Designing a minibinder against arsenate reductase

A cysteine sits in a loop of arsenate reductase from Pseudomonadota, with several arginines around it and an acidic turn nearby. This patch is the site for an 83-residue helical minibinder. All structures and binding outcomes here are computed predictions, and none comes from an assay.

Target sequence: MKPIIYHNPACGTSRNTLAILEASGETPEVIEYLVNPPSRARLVELLAAMQMPPRELLRRKGTPYDDLKLDNPALTDYQLIDAMIDHPILINRPVVITEKGTALCRPSERVFELLENPVAQFTKEDGETVTPASSQEHNPDRSAQ

Starting binder: NLLIILIKIIITKILIKILLRRVQRLKQMEDSEESRRRQRRTRRPIRKLRQMLTALEALANGQEPEVDPSVEEADAADAAADQ

Modelled complex:
């Protein structure tokens, strides 16, 4: 199976994740989801594969999250998914799909868990060097994005 | 003026390269908390320069610059590590 990345080229985390996939010898299908957003059915599949409620996939900073009042706990999963379909900028990135699984790769080194071919280390755009051990030690609080 | 934007892109790339070399030299020193802290403090301006480079490249292509929120996320992670 060819890896798939839901990519935003303006995002450093998304760029580093794509670069790690390429360093592993993969040629992923790159979907710029702001231009070619996932269908509702696809988004539901991604959330199920990640075992992730829709609220955990929402971006807050730099999006209409606050204007749409998405912090309201009375909003249903359907309403949150509707918001992401109507406003793809709300979808957190990058989401990566490989034969090993589907994950929101924040930080970028989480993608090491999805690689078919191991990469011993990778140096990010800012000079930080990460290893597969780094991905195991990371705090999984992705809402801070 | 496109020429000015292209010159700024070149200068920004050079500055990023210089700082990346500094991070690499710090990694080659003995691993210590002080060395790791200096690396984090050097990476912060690299992220700001990458953000500027992305904005300059968008302007050179006649596009509007986007804000990259991952810079703030990485800055926050480094600040937490310094605590």
């Amino acid at each position: 199976m060819k890896p798939i990345i839901y990519h935003n080229p303006a995002c450093g985390t998304s760029r580093n994740t794509l670069a790690i996939l390429e360093a592993s010898g993969e040629t992923p299908e790159v979907i710029e989801y702001l231009v070619n957003p996932p269908s509702r059915a696809r988004l539901v599949e991604l959330l199920a594969a990640m075992q992730m409620p829709p609220r955990e996939l929402l971006r807050r900073k730099g999006t209409p999250y606050d204007d749409l009042k998405l912090d309201n706990p009375a909003l249903t999963d359907y309403q949150l998914i509707d918001a992401m379909i109507d406003h793809p900028i709300l979808i957190n990135r990058p989401v990566v799909i490989t034969e090993k699984g589907t994950a929101l790769c924040r930080p970028s080194e989480r993608v090491f868990e999805l690689l078919e071919n191991p990469v011993a280390q990778f140096t990010k755009e800012d000079g930080e060097t990460v290893t597969p051990a780094s991905s195991q030690e990371h705090n999984p609080d992705r809402s801070a994005q | 003026n496109l020429l000015i934007i292209l010159i700024k892109i070149i200068i920004t790339k050079i500055l990023i390269k210089i700082l990346l070399r500094r991070v690499q030299r710090l990694k080659q020193m003995e691993d210590s908390e002080e060395s790791r802290r200096r690396q984090r403090r050097t990476r912060r301006p690299i992220r700001k320069l990458r953000q500027m480079l992305t904005a300059l490249e968008a302007l050179a292509n006649g596009q509007e610059p986007e804000v990259d929120p991952s810079v703030e996320e990485a800055d926050a992670a480094d600040a937490a590590a310094d605590q």

In the starting model, binder helices 1 and 2 meet the acidic turn, target Glu125 to Glu128, while the loop after helix 2 lies beside target Cys11. Mutations are always in the binder. Each variant is built on and compared with the reference, the best design so far.

Does p.Thr54Tyr/p.Ser70Asp weaken binding? Prediction: no, it strengthens it. On binder helix 2, Thr54 only grazes target Arg15, whereas the larger tyrosine rests against target Pro9 and Ala10. In the loop, Ser70 hydrogen-bonds to the backbone of target Gly12, while aspartate bonds to target Thr13 and forms a salt bridge with Arg106. Either the packing or the charge pairing could account for the gain. Both mutations enter the reference.

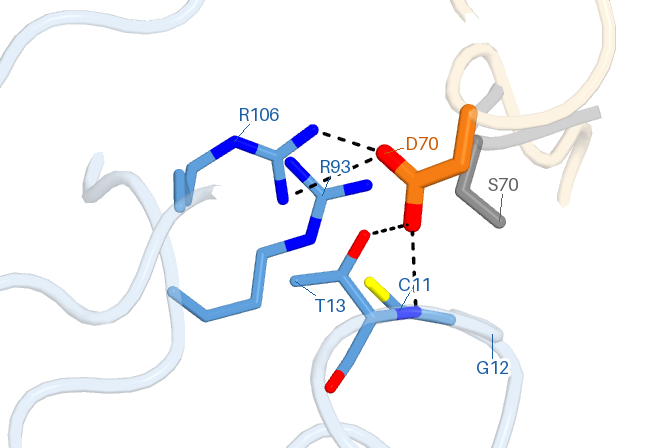
The p.Ser70Asp mutation near target Gly12, Thr13 and Arg106, with the old side chain gray, the new one orange and target residues blue. Here and below, any dashes link polar atoms that lie close in one sampled model; the text counts only contacts that most of the models share.

Should we expect p.Val23Ser/p.Asp70Glu to boost binding? Prediction: no, expect a decline. Val23 on binder helix 1 lies against target Gly127, which serine hardly reaches, and binder Arg43 loses that contact too. Glu70 keeps the aspartate's links to target Thr13 and Arg106 and adds contact with Gly12. Lost packing is a plausible cause, though the longer acid may contribute.

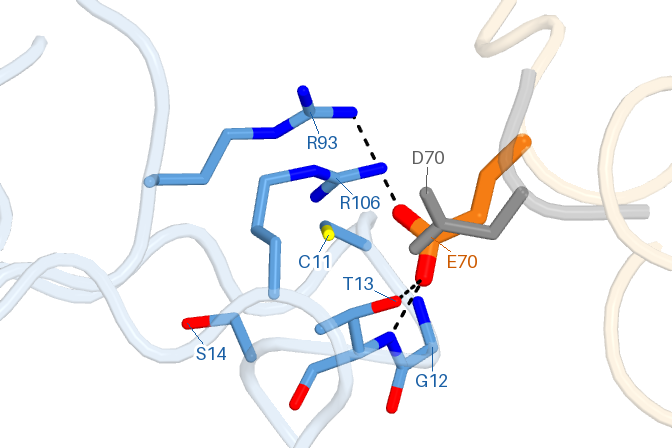
The p.Asp70Glu mutation beside target Gly12, Thr13 and Arg106.

Does p.Leu20Asn/p.Asp68Ile cost us binding? Prediction: yes, a great deal, and no reliable pose emerges. In the reference, Leu20 on helix 1 brushes the target's acidic turn, and Asp68 in the loop touches target Cys11 and hydrogen-bonds to the Gly12 backbone. Isoleucine cannot make that side-chain bond, but either mutation could be responsible.

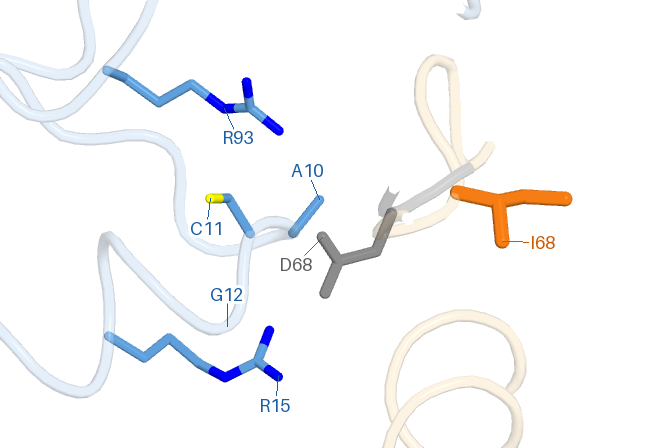
The p.Asp68Ile mutation, laid onto the reference pose, near target Cys11, Gly12 and Arg15.

How does p.Arg43Gln/p.Asp68Ser affect binding? Prediction: very unfavourably, with the binder's placement left uncertain. Arg43 on helix 2 normally lies along target Asp126, Gly127 and Glu128. The variant removes a positive charge facing those acids and a negative charge near the target's arginines, so it may weaken both parts of the interface.

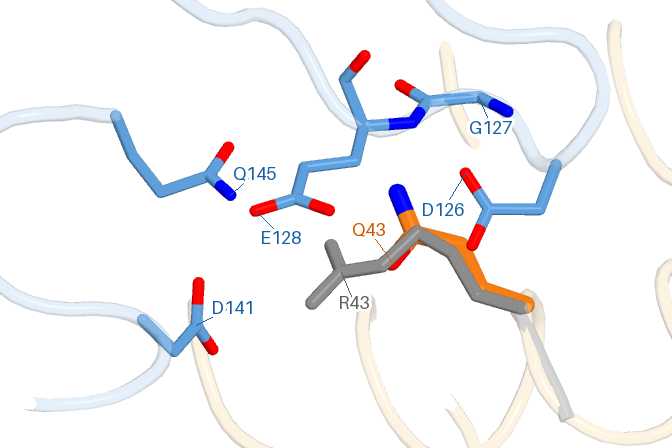
The p.Arg43Gln mutation, laid onto the reference pose, by target Asp126, Gly127 and Glu128.

Does p.Leu20Lys/p.Arg47His leave binding better or worse? Prediction: far worse, with no dependable pose. Arg47 on binder helix 2 forms a salt bridge with target Asp126, which a shorter, mostly neutral histidine would struggle to keep. Lysine at position 20 might seem suited to the acidic turn, but the pair fails together.

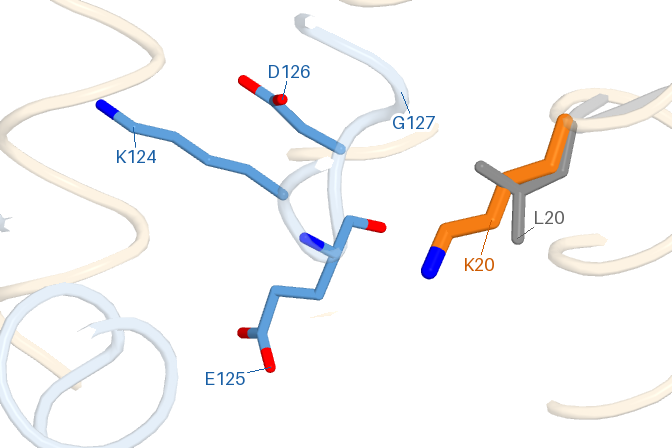
The p.Leu20Lys mutation, laid onto the reference pose, near target Glu125, Asp126 and Gly127.

Should p.Glu73Tyr be avoided? Prediction: no, it boosts binding greatly. This loop mutation gives up a salt bridge with target Arg106, and the tyrosine finds no lasting partner. The pose shifts, however. Binder Asp68 trades its bond to target Gly12 for a salt bridge with Arg59, and binder Glu72 leaves target Lys61. The benefit seems to come from this repositioning, and the variant becomes the reference.

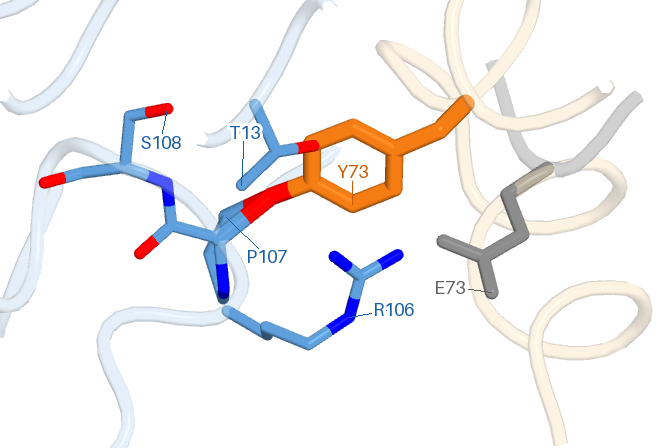
The p.Glu73Tyr mutation near target Thr13, Arg106 and Pro107.

Does p.Arg43Ala/p.Arg47Tyr weaken binding? Prediction: yes, severely, and the model cannot place the binder with confidence. Both helix 2 arginines contact target Asp126, Arg47 through a salt bridge. Neither replacement is charged, which probably leaves the acidic turn short of a partner.

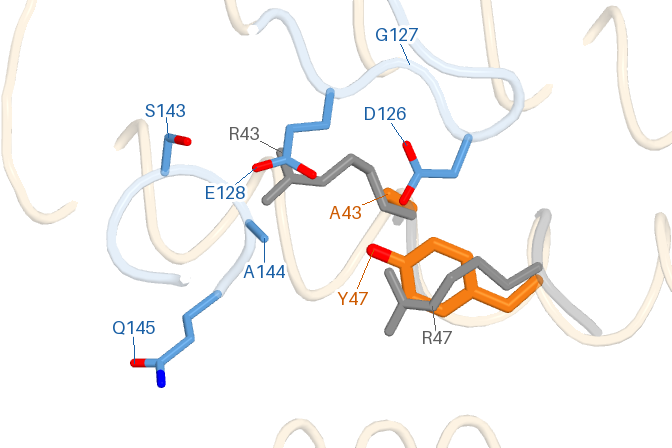
The p.Arg43Ala/p.Arg47Tyr mutations, laid onto the reference pose, by target Asp126, Gly127 and Glu128.

Should we expect p.Arg36His/p.Arg41Gln to boost binding? Prediction: no, expect a steep decline. Neither helix 2 position holds a contact with the target, before or after. Yet the pose moves, with binder Asp68 leaving target Arg59 for Gly12 and binder Glu72 returning to target Lys61. The contacts do not explain how these mutations cause that shift.

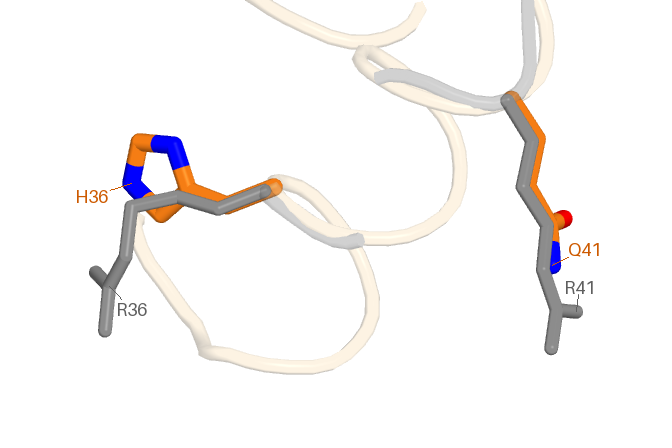
The p.Arg36His/p.Arg41Gln mutations, with no target residue close enough to draw.

Does p.Val23Ile cost us binding? Prediction: yes, a lot is lost. Isoleucine on helix 1 still lies against target Gly127, but binder Arg43 no longer does. Binder Asp68 again swaps target Arg59 for Gly12, and a new contact between binder Tyr73 and target Ala144 does not compensate. One extra methylene may be enough to disturb the close fit against glycine.

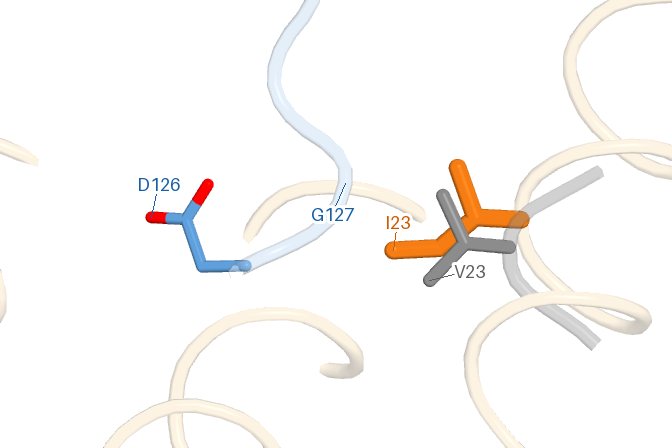
The p.Val23Ile mutation beside target Asp126 and Gly127.

What is the effect of p.Arg43Trp/p.Arg50Asn on binding? Prediction: strongly unfavourable, without a trustworthy pose. In the reference, Arg43 spans the acidic turn, and Arg50, further along helix 2, lies against target Glu125 and hydrogen-bonds to its backbone. A bulky ring and a short amide probably cannot match their reach and charge.

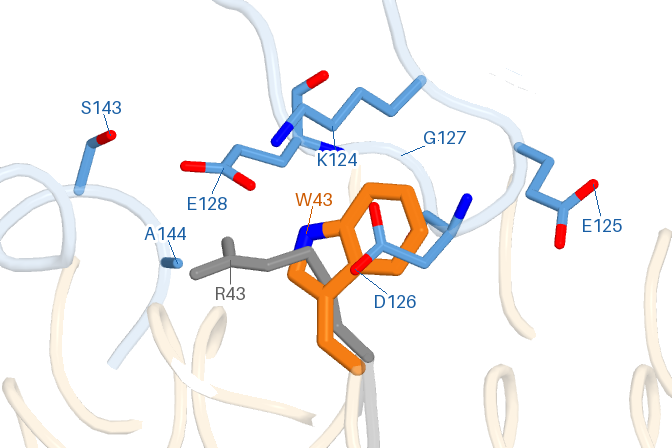
The p.Arg43Trp mutation, laid onto the reference pose, near target Asp126, Gly127 and Glu128.

Does p.Leu20Phe leave binding better or worse? Prediction: much worse. Leu20 on helix 1 now rests on target Asp126, whereas phenylalanine meets Thr123 and Gly127 instead. The binder shifts, and its Asp68 loses target Arg59 in favour of Gly12. Being hydrophobic is apparently not enough here, and shape seems to matter too.

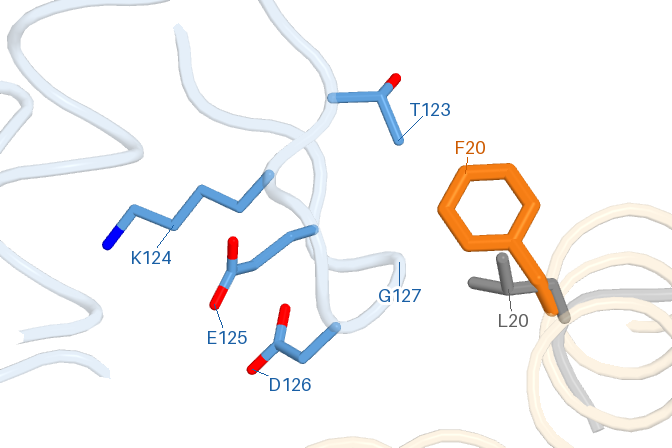
The p.Leu20Phe mutation near target Thr123, Asp126 and Gly127.

Should p.Arg47Lys/p.Ala74Asp be avoided? Prediction: yes, binding drops. Lysine on helix 2 preserves the salt bridge with target Asp126, and aspartate in the loop just reaches target Thr13, where alanine had no steady partner. The pose moves and binder Glu66 loses its salt bridge with target Arg59. That may explain the drop, but it cannot be assigned to either mutation.

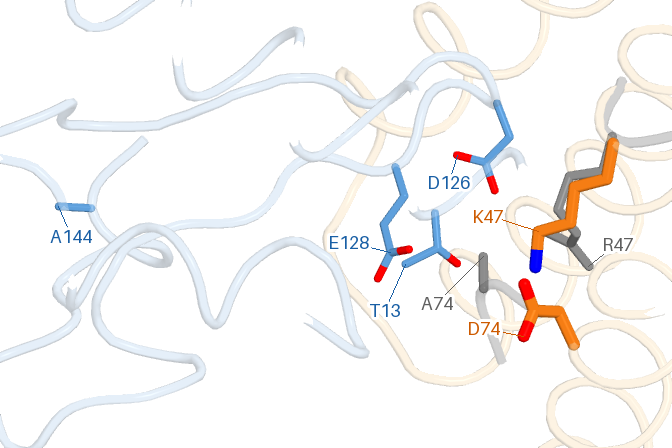
The p.Arg47Lys/p.Ala74Asp mutations with target Thr13, Asp126 and Glu128.

Does p.Ile46Val/p.Ala81Tyr weaken binding? Prediction: yes, sharply, leaving the pose in doubt. Ile46 on binder helix 2 sits against target Asp126, and the shorter valine could leave a gap. Ala81 on helix 3 has no stable target contact, but a large ring there might also interfere.

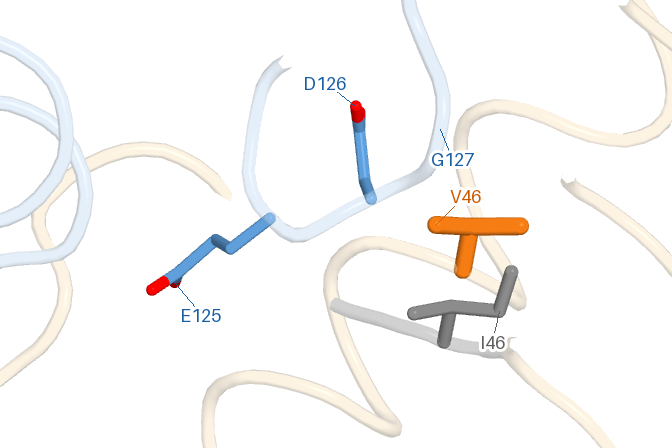
The p.Ile46Val mutation, laid onto the reference pose, beside target Glu125, Asp126 and Gly127.

Should we expect p.Arg40Phe/p.Ala76Ser to boost binding? Prediction: no, expect little change. Position 40 on helix 2 stays clear of the target, while serine on helix 3 gains only a light touch on target Pro107 and Lys124. As the pose adjusts, binder Tyr73 replaces Pro69 against target Lys61, and binder Asp75 bonds to target Thr13. These changes seem to balance, and the reference stays.

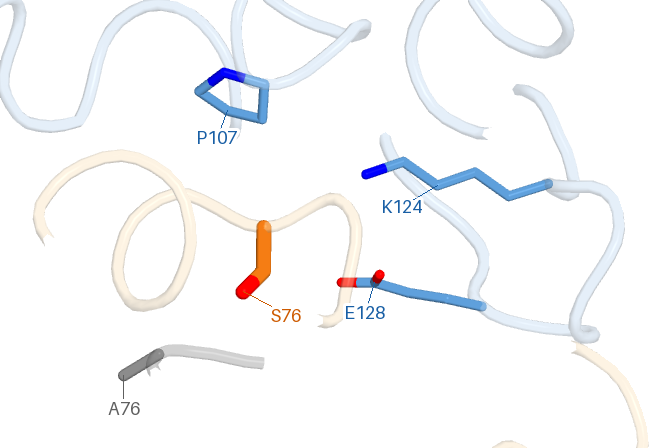
The p.Ala76Ser mutation near target Pro107 and Lys124, with the old binder laid onto the new pose.

Does p.Ile46Arg/p.Asp70Glu cost us binding? Prediction: yes, heavily, and no convincing pose remains. Arginine replaces the isoleucine against target Asp126, perhaps crowding a helix already rich in positive charge. Glutamate lengthens the loop side chain that links target Cys11, Thr13 and Arg106. Their effects cannot be separated.

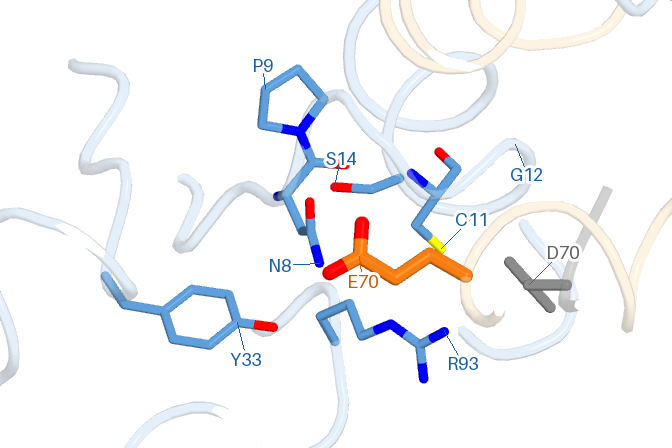
The p.Asp70Glu mutation, laid onto the reference pose, near target Cys11, Gly12 and Arg93.

How does p.Tyr73Leu affect binding? Prediction: unfavourably. Leucine skims target Arg106, where tyrosine had no lasting contact. The loop repositions, with binder Asp68 giving up target Arg59 and Arg93 for Gly12, and binder Glu72 rejoining target Lys61. Since both glutamate and leucine fare worse, the aromatic side chain may favour the pose in which Asp68 reaches Arg59.

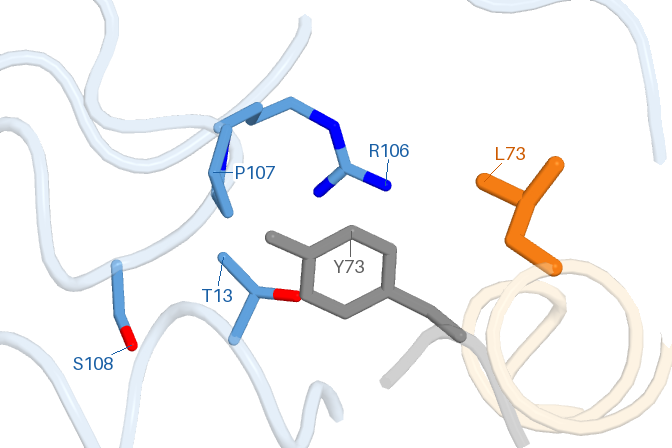
The p.Tyr73Leu mutation near target Thr13, Arg106 and Pro107.

Does p.Asp68Phe/p.Asp75Asn leave binding better or worse? Prediction: far worse, with the binder's position unresolved. Asp68 nestles against target Ala10 and Cys11, bonds to the Cys11 backbone and pairs with Arg59 and Arg93. Phenylalanine offers none of that polar chemistry. It is the likelier cause, because Asp75, also in the loop, has no steady target partner.

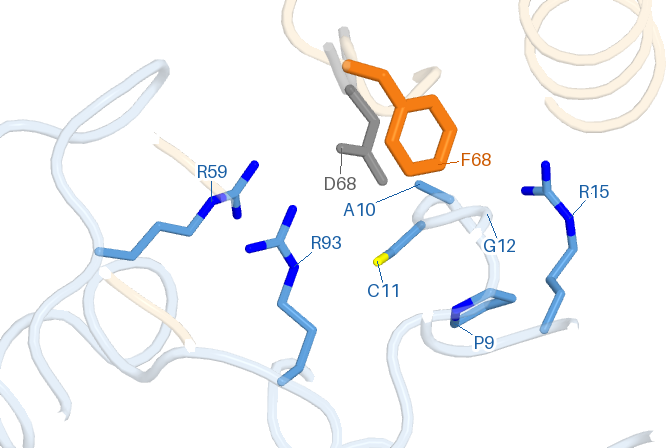
The p.Asp68Phe mutation, laid onto the reference pose, among target Cys11, Arg59 and Arg93.

Should p.Leu20Asn on its own be avoided? Prediction: yes, binding falls steeply and no reliable pose is found. Asparagine replaces the hydrophobic surface that helix 1 presents to target Asp126, and leucine may also support the binder's fold. This mutation could therefore have caused the earlier loss with p.Asp68Ile by itself.

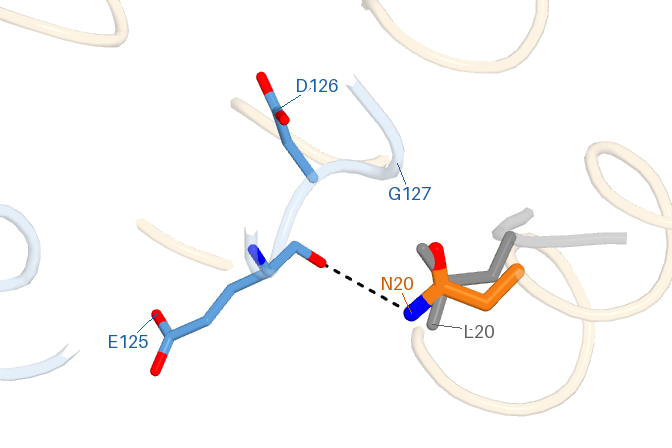
The p.Leu20Asn mutation beside target Glu125, Asp126 and Gly127.

Does p.Glu66Ile/p.Glu72Gly weaken binding? Prediction: no, it strengthens it. Loop residue Glu66 gives up a hydrogen bond to target Asn8 and a salt bridge with Arg59, while isoleucine settles against the nonpolar target Pro9, Ala10 and Leu34. Glu72 had no steady partner, but glycine's backbone bonds to target Thr13. In the shifted pose, binder Asp68 picks up target Asn8, binder Asp70 moves from target Arg106 to Arg59, and binder Gln51 bonds to target Arg15. Better packing and a more flexible loop may both help, and both mutations are kept.

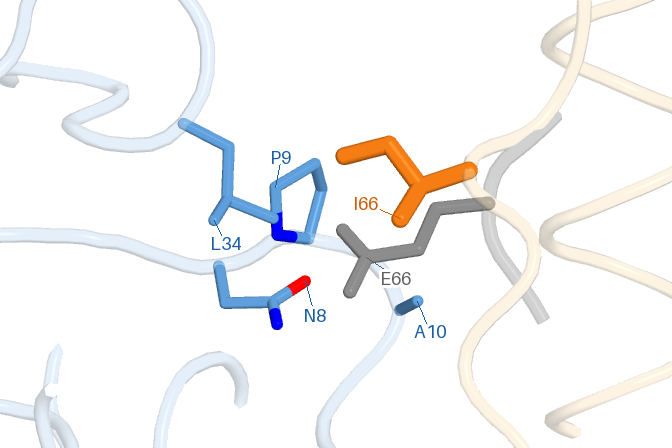
The p.Glu66Ile mutation by target Pro9, Ala10 and Leu34, with the old binder laid onto the new pose.

That variant is the best overall, carrying p.Thr54Tyr/p.Glu66Ile/p.Ser70Asp/p.Glu72Gly/p.Glu73Tyr. It is predicted to bind far better than the starting design, and its interface is modelled with confidence.

Final binder: NLLIILIKIIITKILIKILLRRVQRLKQMEDSEESRRRQRRTRRPIRKLRQMLYALEALANGQEPIVDPDVGYADAADAAADQ

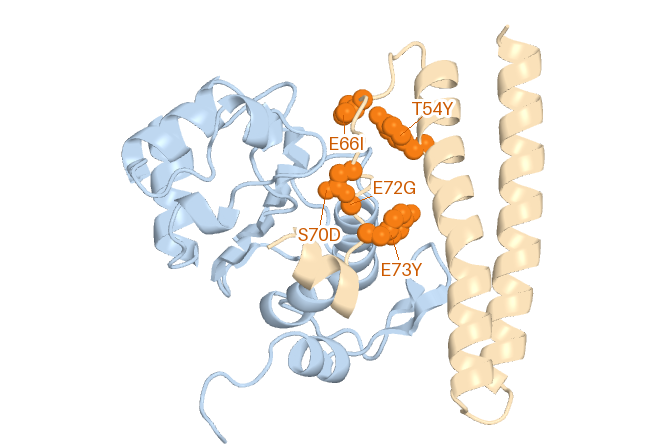
The final complex, with the target pale blue, the binder pale orange and side chains that differ from the start as orange spheres.

At the target's acidic turn, the predictions favour long, positive side chains at binder positions 43, 47 and 50, with Lys27 bonding to target Gly127 and Thr129. Beside them, they favour the closely fitted hydrophobic residues Leu20, Val23 and Ile46. The evidence is cleanest at 20 and 23, where even single hydrophobic substitutions lower predicted binding sharply.

Around target Cys11, the predictions favour aspartates at binder positions 68 and 70, which end up paired with target Arg59 and Arg93. They also favour Tyr54 and Ile66 over target Pro9 and Ala10, and a glycine at 72 whose backbone meets target Thr13, though these arrived in paired mutations. Tyrosine at 73 gives the one gain traced to a single mutation, and in the final model it hydrogen-bonds to target Arg15 and Glu125.

The predictions argue against neutralising the helix 2 arginines that face the turn, replacing Asp68, or changing the size or polarity of the residues against target Asp126 and Gly127. They also advise care away from the interface, since changing binder Arg36 and Arg41 together disturbs the modelled pose although neither holds a contact with the target.